# Designing an antibody Fv against acyl carrier protein

The target is acyl carrier protein from Xanthomonadales.

Target sequence: MSPIETQVRAFLADAFPTAGDTPLAAETSLFEAGIIDSMGVLTLVTWLEETYGFTVDDDEVLPENIDGVGALVRYIGRKTGA

Starting Fv, numbered sequentially along each chain: VH: QVQLQESGPGLVKPSETLSLTCTVSGFSKSSPHWHWVRQAPGKGLEWLGVINSSGRKFYNTPFTSRLTISVDTSKNQFSLKLSSVTAADTAVYYCARANDSGLDHWGQGTLVTVSS VL: EIVLTQSPDFQSVTPKEKVTITCRASQSVNENLHWYQQKPDQSPKLLIKHASTLQSGIPSRFSGSGSGTDFTLTINSLEAEDAATYYCQQNTLLQWTFGQGTKLEIK

The two are predicted to dock like this:
Amino acid sequence: MSPIETQVRAFLADAFPTAGDTPLAAETSLFEAGIIDSMGVLTLVTWLEETYGFTVDDDEVLPENIDGVGALVRYIGRKTGA
Amino acid sequence: QVQLQESGPGLVKPSETLSLTCTVSGFSKSSPHWHWVRQAPGKGLEWLGVINSSGRKFYNTPFTSRLTISVDTSKNQFSLKLSSVTAADTAVYYCARANDSGLDHWGQGTLVTVSS
Amino acid sequence: EIVLTQSPDFQSVTPKEKVTITCRASQSVNENLHWYQQKPDQSPKLLIKHASTLQSGIPSRFSGSGSGTDFTLTINSLEAEDAATYYCQQNTLLQWTFGQGTKLEIK
Repeated sequence: MSPIETQVRAFLADAFPTAGDTPLAAETSLFEAGIIDSMGVLTLVTWLEETYGFTVDDDEVLPENIDGVGALVRYIGRKTGA
Repeated sequence: QVQLQESGPGLVKPSETLSLTCTVSGFSKSSPHWHWVRQAPGKGLEWLGVINSSGRKFYNTPFTSRLTISVDTSKNQFSLKLSSVTAADTAVYYCARANDSGLDHWGQGTLVTVSS
Repeated sequence: EIVLTQSPDFQSVTPKEKVTITCRASQSVNENLHWYQQKPDQSPKLLIKHASTLQSGIPSRFSGSGSGTDFTLTINSLEAEDAATYYCQQNTLLQWTFGQGTKLEIK
């Protein structure tokens, strides 16, 4: 498990209590699983910017970038050059 | 109980900036997100944008070039500025709160008329 | 953008009747669909959250159902005070949208 994936999973479990109840598959949709809603998206974006130091442009708030552990790890990798 | 109250000028000239403040009072047990919604006379509701306590904001796409939402947590206030207004911006402006889901608390609304 | 289309736009109804208002989303919103009531010259009021959960203080004659793209607000045994405009609203992502509204009038 990559350091980024470890950080993402820790954040989701801490910020969204239902995320800590059951291990999430990397491709499980956070929205469909009821883990996150639009209130949670703003929290997630804030965490990404504060933790990794990049800006999340509004047009990047898309399911393919943020709706899953796998999506987030790939998105963070693209934004940080990892 | 959480209460929201809009304040600001009711009349704004075309091409100028509409500026409103929402004052939040009462007890809240969570970190709410604060929203602006407007309603043109006889029309439906239109979401404008959201801001959280850290100042992170998102705007409805058509408004991204004209809209500024800000928060002052020391005064329990958040604000709306809409630049370059036209008559199409005449509306009742509401501030509202979202805690868990949906907009569970609304201000009473304030009519802003854009007219020469 | 997720477009919410309500039906009907307007309905004239008799007290004590059952009323059904529909909301269709242009793409799935799962259960992130909420209903509001707005009486003339008043602020909107949240009625139903997450498709089917009744907000505290709302009469039990109101109910909501649906998931994905098709949602229904039901008023069992309409009362005169229910004359209002009703809006659905989705918040799946940060681009929140409202339906165009359904106005109910009492005969």

Every structure and binding outcome here is a prediction from a modelled interface, not a measurement.

## The light-chain loops

Q: How does VL Asn91Ser + VL Thr92Arg affect the favourability of binding?

A: It is predicted to go up, and this mutant becomes the best design so far. VL Asn91 makes backbone hydrogen bonds with target Ser38, whereas the serine only grazes it. VL Arg92, like the threonine before it, brushes target Phe31 and Ser38, and it also just reaches Pro63. These contacts do not explain the gain, and neither change can be credited alone.

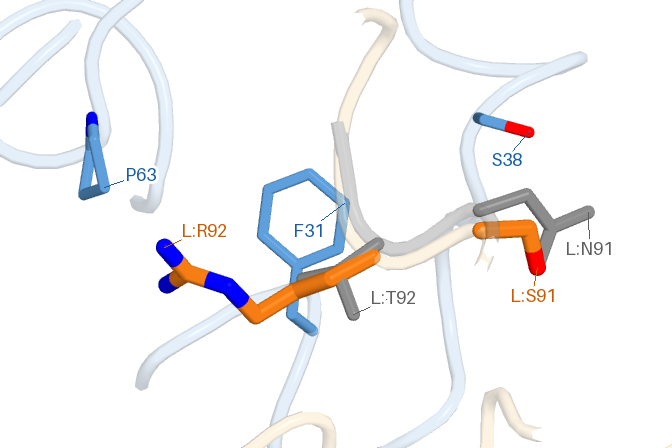
VL Asn91Ser + VL Thr92Arg, with old side chains in gray, new ones in orange, and target Phe31, Ser38 and Pro63 in blue. Throughout, dashed lines are the polar contacts of just the one model drawn; the description keeps to bonds found in a majority of the models.

Q: Does the VL Asn30Lys mutant retain less affinity than the best design so far?

A: Yes, it is predicted to retain less, so VL Asn30 stays. This CDR-L1 asparagine hydrogen-bonds to target Glu32. Lysine could in principle pair with that acid, but it bonds to the backbone instead. Hydrogen bonds appear elsewhere, while VH Phe58 and VL Leu93 lose packing. The lysine may be adding a charge without the reward of a salt bridge.

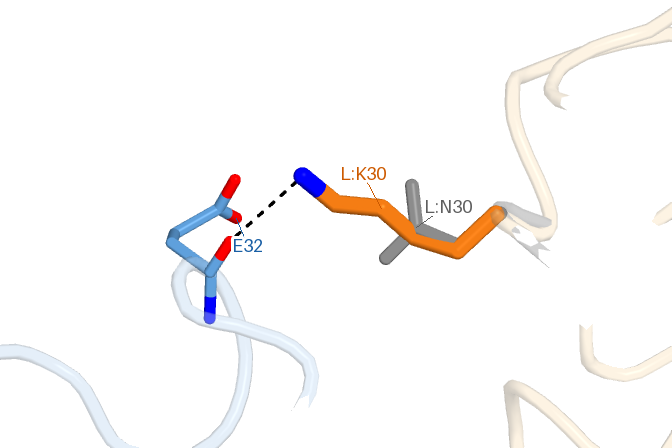
VL Asn30Lys beside target Glu32, with the old binder laid onto the new pose.

## The target's Met39 helix and its surroundings

Q: True or false: VH His33Phe would cost the binder some of its binding.

A: False; it gains predicted binding, and the change is carried forward. Both rings at this CDR-H1 position rest against target Met39 and Leu42. Phenylalanine lacks histidine's polar nitrogens, so it plausibly suits this greasy patch better. Elsewhere, VH Ser54 gains a hydrogen bond to target Glu50 and VL Ser91 a backbone bond with target Ser38, although VH Phe58 and VL Leu93 give up some packing.

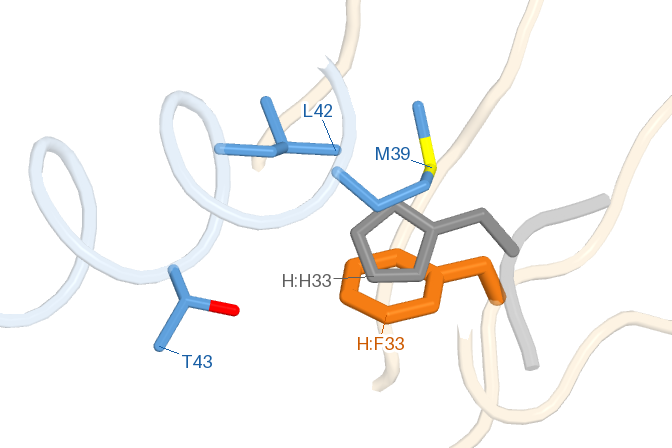
VH His33Phe with target Met39, Leu42 and Thr43.

Q: How would you characterise the effect of VH Asn52His + VH Arg56Met on binding?

A: Very unfavourable: predicted binding suffers greatly, and both changes are dropped. In CDR-H2, VH Asn52 hydrogen-bonds to target Thr46. VH Arg56 lies along target Leu42 and Val45, forms salt bridges with Glu49 and Asp58, and bonds to the backbone of Val56. The mutant cannot be placed reliably on the target, so its contacts are unknown. Methionine cannot replace those salt bridges, which is a likely cause, though the histidine may contribute.

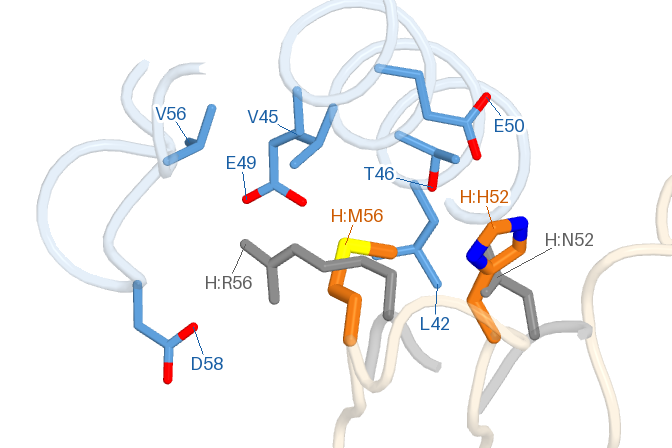
VH Asn52His + VH Arg56Met among target residues including Thr46, Glu49, Val56 and Asp58.

Q: If the best design so far acquires VH Arg56Trp + VL Arg92Leu, which way does binding move?

A: Steeply downward, by prediction, and neither change is kept. Again there is no trustworthy model of the complex. Tryptophan removes the charge that VH Arg56 offers target Glu49 and Asp58. Leucine does the same at VL Arg92, which by now forms a salt bridge with target Glu32, leans on Phe31 and shares a backbone bond with Ser38. Losing positive partners for this acidic surface probably hurts, but the two effects cannot be separated.

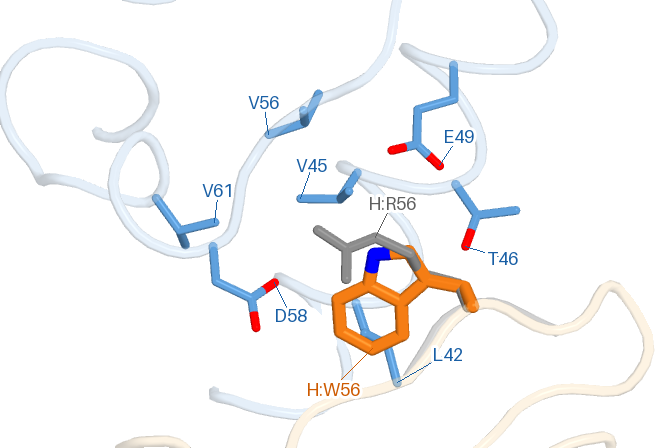
VH Arg56Trp near target Leu42, Glu49 and Asp58, with the mutant laid onto the earlier design's pose.

Q: Is binding preserved, improved or reduced following VH Phe33Leu + VL Ser91Leu?

A: Predicted binding is greatly reduced, and the mutant is set aside. VH Leu33 still meets target Met39 and Leu42. VL Leu91 presses against target Ser38 but lacks the serine's backbone hydrogen bonds to it. The binder shifts, and VH His35 and VH Val50 lose their packing against target Met39. A bulky residue at VL 91 may be pushing the interface out of register, though the lost ring at VH 33 could also matter.

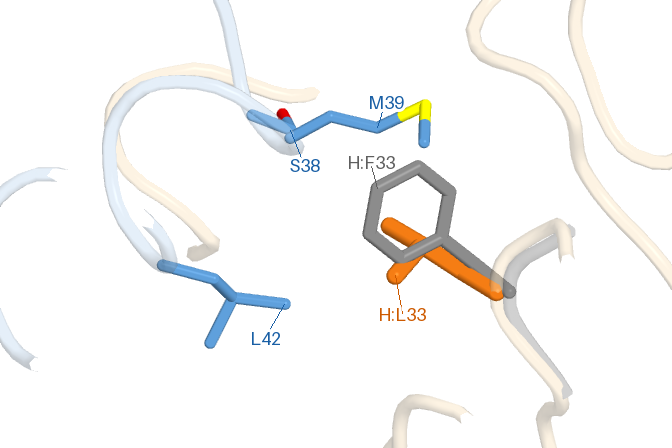
VH Phe33Leu with target Ser38, Met39 and Leu42, the old binder laid onto the new pose.

## The flanks near target Gly34 and Asp58

Q: What happens to the favourability of binding with VH Phe58Arg + VL Asn32Phe?

A: It goes up in the model, and both changes are carried forward. VH Phe58 merely sits against target Asp58, whereas arginine forms a salt bridge with it and also lies against Leu42. VL Asn32 hardly reaches target Asp37, while phenylalanine covers the loop residues Gly34, Ile36 and Asp37. VL Ser91 also gains a hydrogen bond to target Asp37. Charge pairing on one flank and broader packing on the other could each account for the improvement.

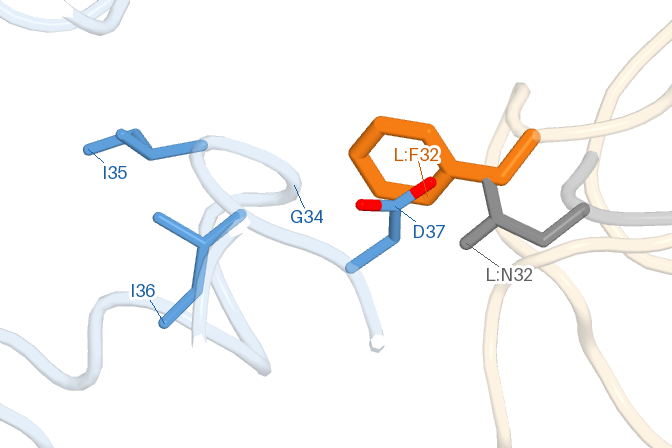
VL Asn32Phe with target Gly34, Ile35, Ile36 and Asp37.

## Around target Ser38 and Met39

Q: Does VL Leu93Ile + VL Trp96Leu retain less affinity than the best design so far?

A: No, it is predicted to hold more, and it becomes the best design so far. Both residues at VL 93 only skim the target. VL Trp96 hydrogen-bonds to target Ser38 and rests on Met39, while the smaller leucine scarcely reaches either. The contacts therefore do not explain the gain. Relief of crowding in CDR-L3 is one possibility.

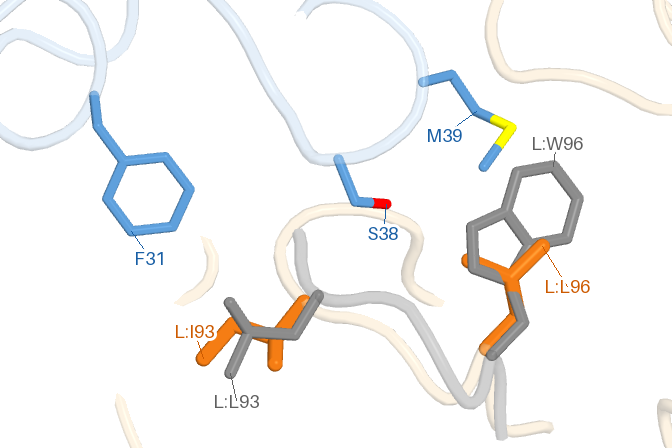
VL Leu93Ile + VL Trp96Leu near target Phe31, Ser38 and Met39.

Q: True or false: VH Phe33Met + VL Leu96Met would cost the binder some binding.

A: True, some predicted binding is lost, so VH Phe33 and VL Leu96 remain. VH Met33 touches target Met39, Leu42 and Thr43 just as the ring does, and VL Met96 makes firmer contact with target Met39 than leucine. Nothing in these contacts accounts for the loss. Methionine is flexible, so the cost of holding it still may outweigh the packing it provides.

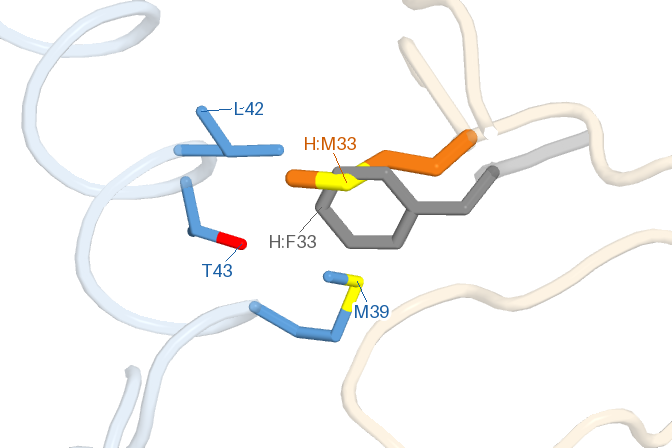
VH Phe33Met with target Met39, Leu42 and Thr43.

Q: What is the effect of VL Ser91Asn + VL Leu94Gln on binding?

A: Strongly unfavourable: computed binding suffers badly, and the mutant is discarded. VL Asn91 keeps the serine's hydrogen bonds with target Asp37 and Ser38. VL Leu94, however, nestles against target Ser38 and Met39, while glutamine only brushes Ser38, Asp58 and Val61. Taking a hydrophobic partner from target Met39 is a plausible cause, although the larger side chain at VL 91 may share the blame.

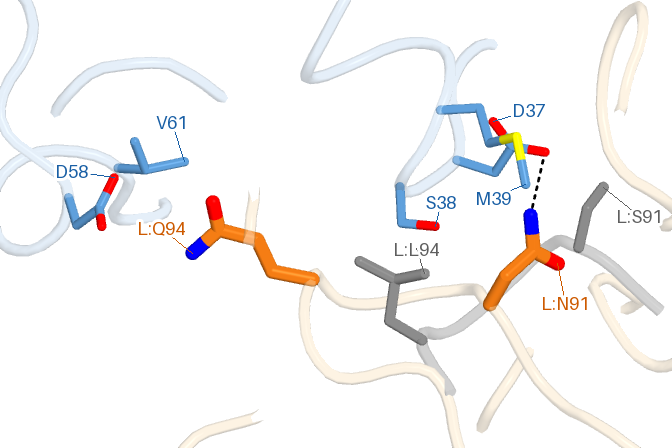
VL Ser91Asn + VL Leu94Gln with target Asp37, Ser38, Met39, Asp58 and Val61.

Q: Suppose the best design so far acquires VH Phe33Lys + VL Ser91Thr. Where does binding move?

A: Probably nowhere; the prediction stays about flat, and the changes are not adopted. VL Thr91, another small hydroxyl residue, keeps the bonds with target Asp37 and Ser38. VH Lys33 lies against target Met39 and Leu42, presumably through its hydrocarbon stem, and hydrogen-bonds to Thr43. A ring at VH 33 thus seems dispensable in this pairing, though one change could be offsetting the other.

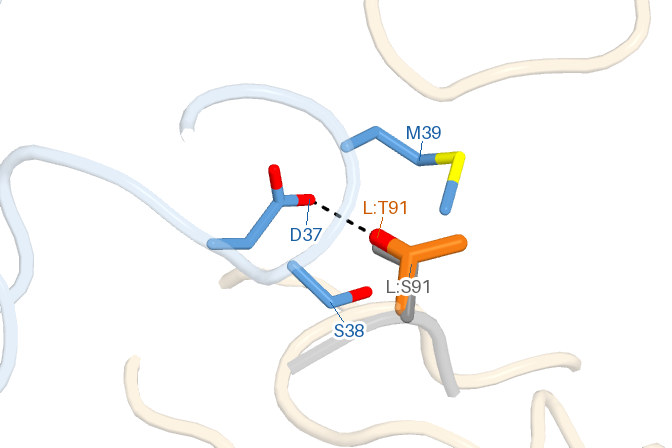
VL Ser91Thr with target Asp37, Ser38 and Met39.

Q: Following VL Ser91Lys + VL Ile93Ser, is binding preserved, improved or reduced?

A: It is predicted to be sharply reduced, and neither change is kept. VL Lys91 retains the backbone bonds with target Ser38 and reaches Met39, but loses the hydrogen bond to Asp37. VL Ser93 adds a backbone hydrogen bond with target Ser38, which isoleucine only grazes, while VL Arg92 loses its own. A long, charged side chain may fit poorly at VL 91, but this pair alone cannot establish that.

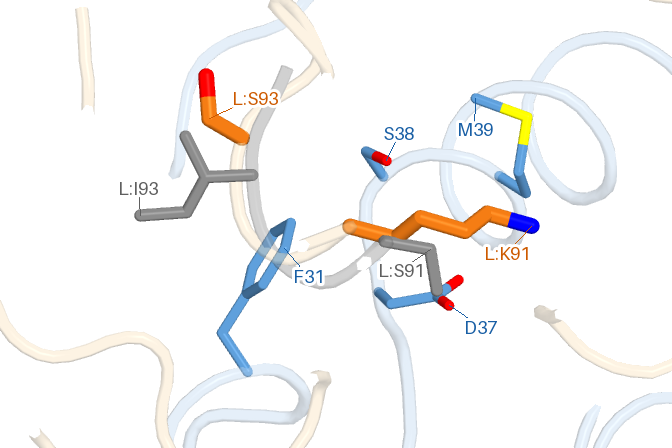
VL Ser91Lys + VL Ile93Ser near target Phe31, Asp37, Ser38 and Met39.

## CDR-H2 and the target's Gly34 to Asp37 loop

Q: How is the favourability of binding affected by VH Arg58Phe + VL Asn30Leu?

A: It is expected to go down, so the best design so far stands. VH Phe58 keeps the contact with target Leu42 but cannot form the salt bridge with Asp58. VL Asn30 fits against target Gly34, whereas leucine makes only glancing contact with Phe31, Glu32 and Gly34. Either loss could explain the decline.

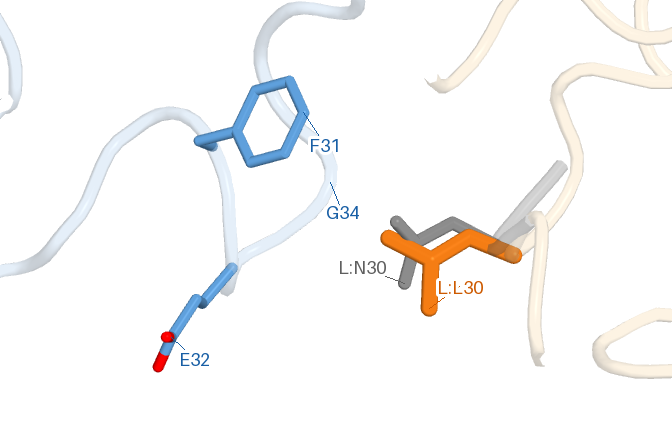
VL Asn30Leu beside target Phe31, Glu32 and Gly34.

Q: Does VL Ser91Lys on its own retain less affinity than the best design so far?

A: Yes, far less is predicted, and VL Ser91 stays. The lysine looks well connected: it forms a salt bridge with target Asp37, touches Met39 and keeps the backbone bonds with Ser38. However, VH Ser101 in CDR-H3 loses its hydrogen bond to target Asp37. Here the lysine alone is responsible, probably because crowding or burying its charge costs more than the salt bridge returns.

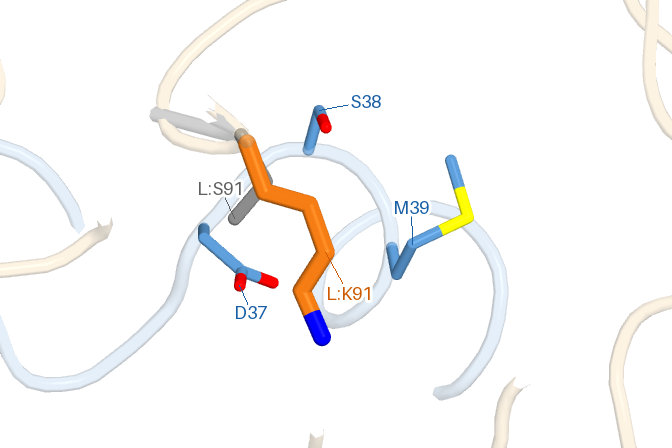
VL Ser91Lys with target Asp37, Ser38 and Met39.

Q: True or false: VH Val50Ile + VL Ser91Gly would cost the binder some of its binding.

A: True, much of the predicted binding is lost, and the mutant is not kept. VL Gly91 preserves the backbone bonds with target Ser38 but has no hydroxyl for Asp37. VH Ile50 settles against target Met39, which valine hardly meets, while VH Arg58 loses its packing against target Leu42. The missing hydroxyl and a looser loop may be at fault, though the isoleucine cannot be excluded.

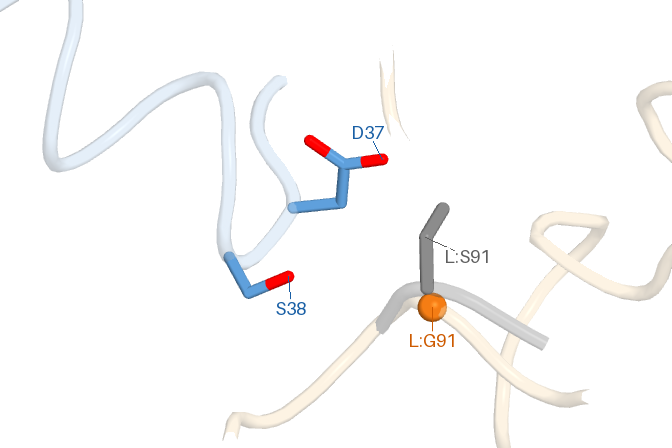
VL Ser91Gly with target Asp37 and Ser38.

## The whole interface

The best design overall carries VH His33Phe + VH Phe58Arg + VL Asn32Phe + VL Asn91Ser + VL Thr92Arg + VL Leu93Ile + VL Trp96Leu. It is predicted to bind far better than the starting Fv, and its interface is modelled with confidence.

Final sequence: VH: QVQLQESGPGLVKPSETLSLTCTVSGFSKSSPFWHWVRQAPGKGLEWLGVINSSGRKRYNTPFTSRLTISVDTSKNQFSLKLSSVTAADTAVYYCARANDSGLDHWGQGTLVTVSS VL: EIVLTQSPDFQSVTPKEKVTITCRASQSVNEFLHWYQQKPDQSPKLLIKHASTLQSGIPSRFSGSGSGTDFTLTINSLEAEDAATYYCQQSRILQLTFGQGTKLEIK

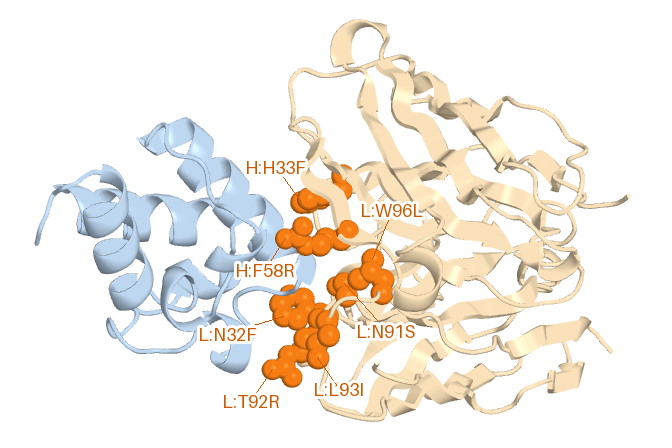
The final complex, with the target in pale blue, the binder in pale orange and side chains that differ from the start as orange spheres.

The predictions favour a binder that covers the target's hydrophobic patch and pairs with the acids around it. At the centre, they favour phenylalanine at VH 33 over target Met39, Leu42 and Thr43, with leucine at VL 94 against target Ser38 and Met39. Around the edge, they favour arginine at VH 56 for target Glu49 and Asp58, at VH 58 for target Asp58, and at VL 92 for target Glu32. VH Asn52 supplies a hydrogen bond to target Thr46, while VL Asn30 and an aromatic ring at VL 32 cover the loop around target Gly34.

Beside target Asp37 and Ser38, the predictions favour a small hydroxyl side chain at VL 91, serine or perhaps threonine, with VH Ser101 also bonding to that aspartate.

They most clearly disfavour lysine at VL 91 or VL 30, even though each lies near a target acid. With less certainty, because the changes come in pairs, they also disfavour removing the edge arginines, making VL 94 polar, or putting leucine, asparagine or glycine at VL 91.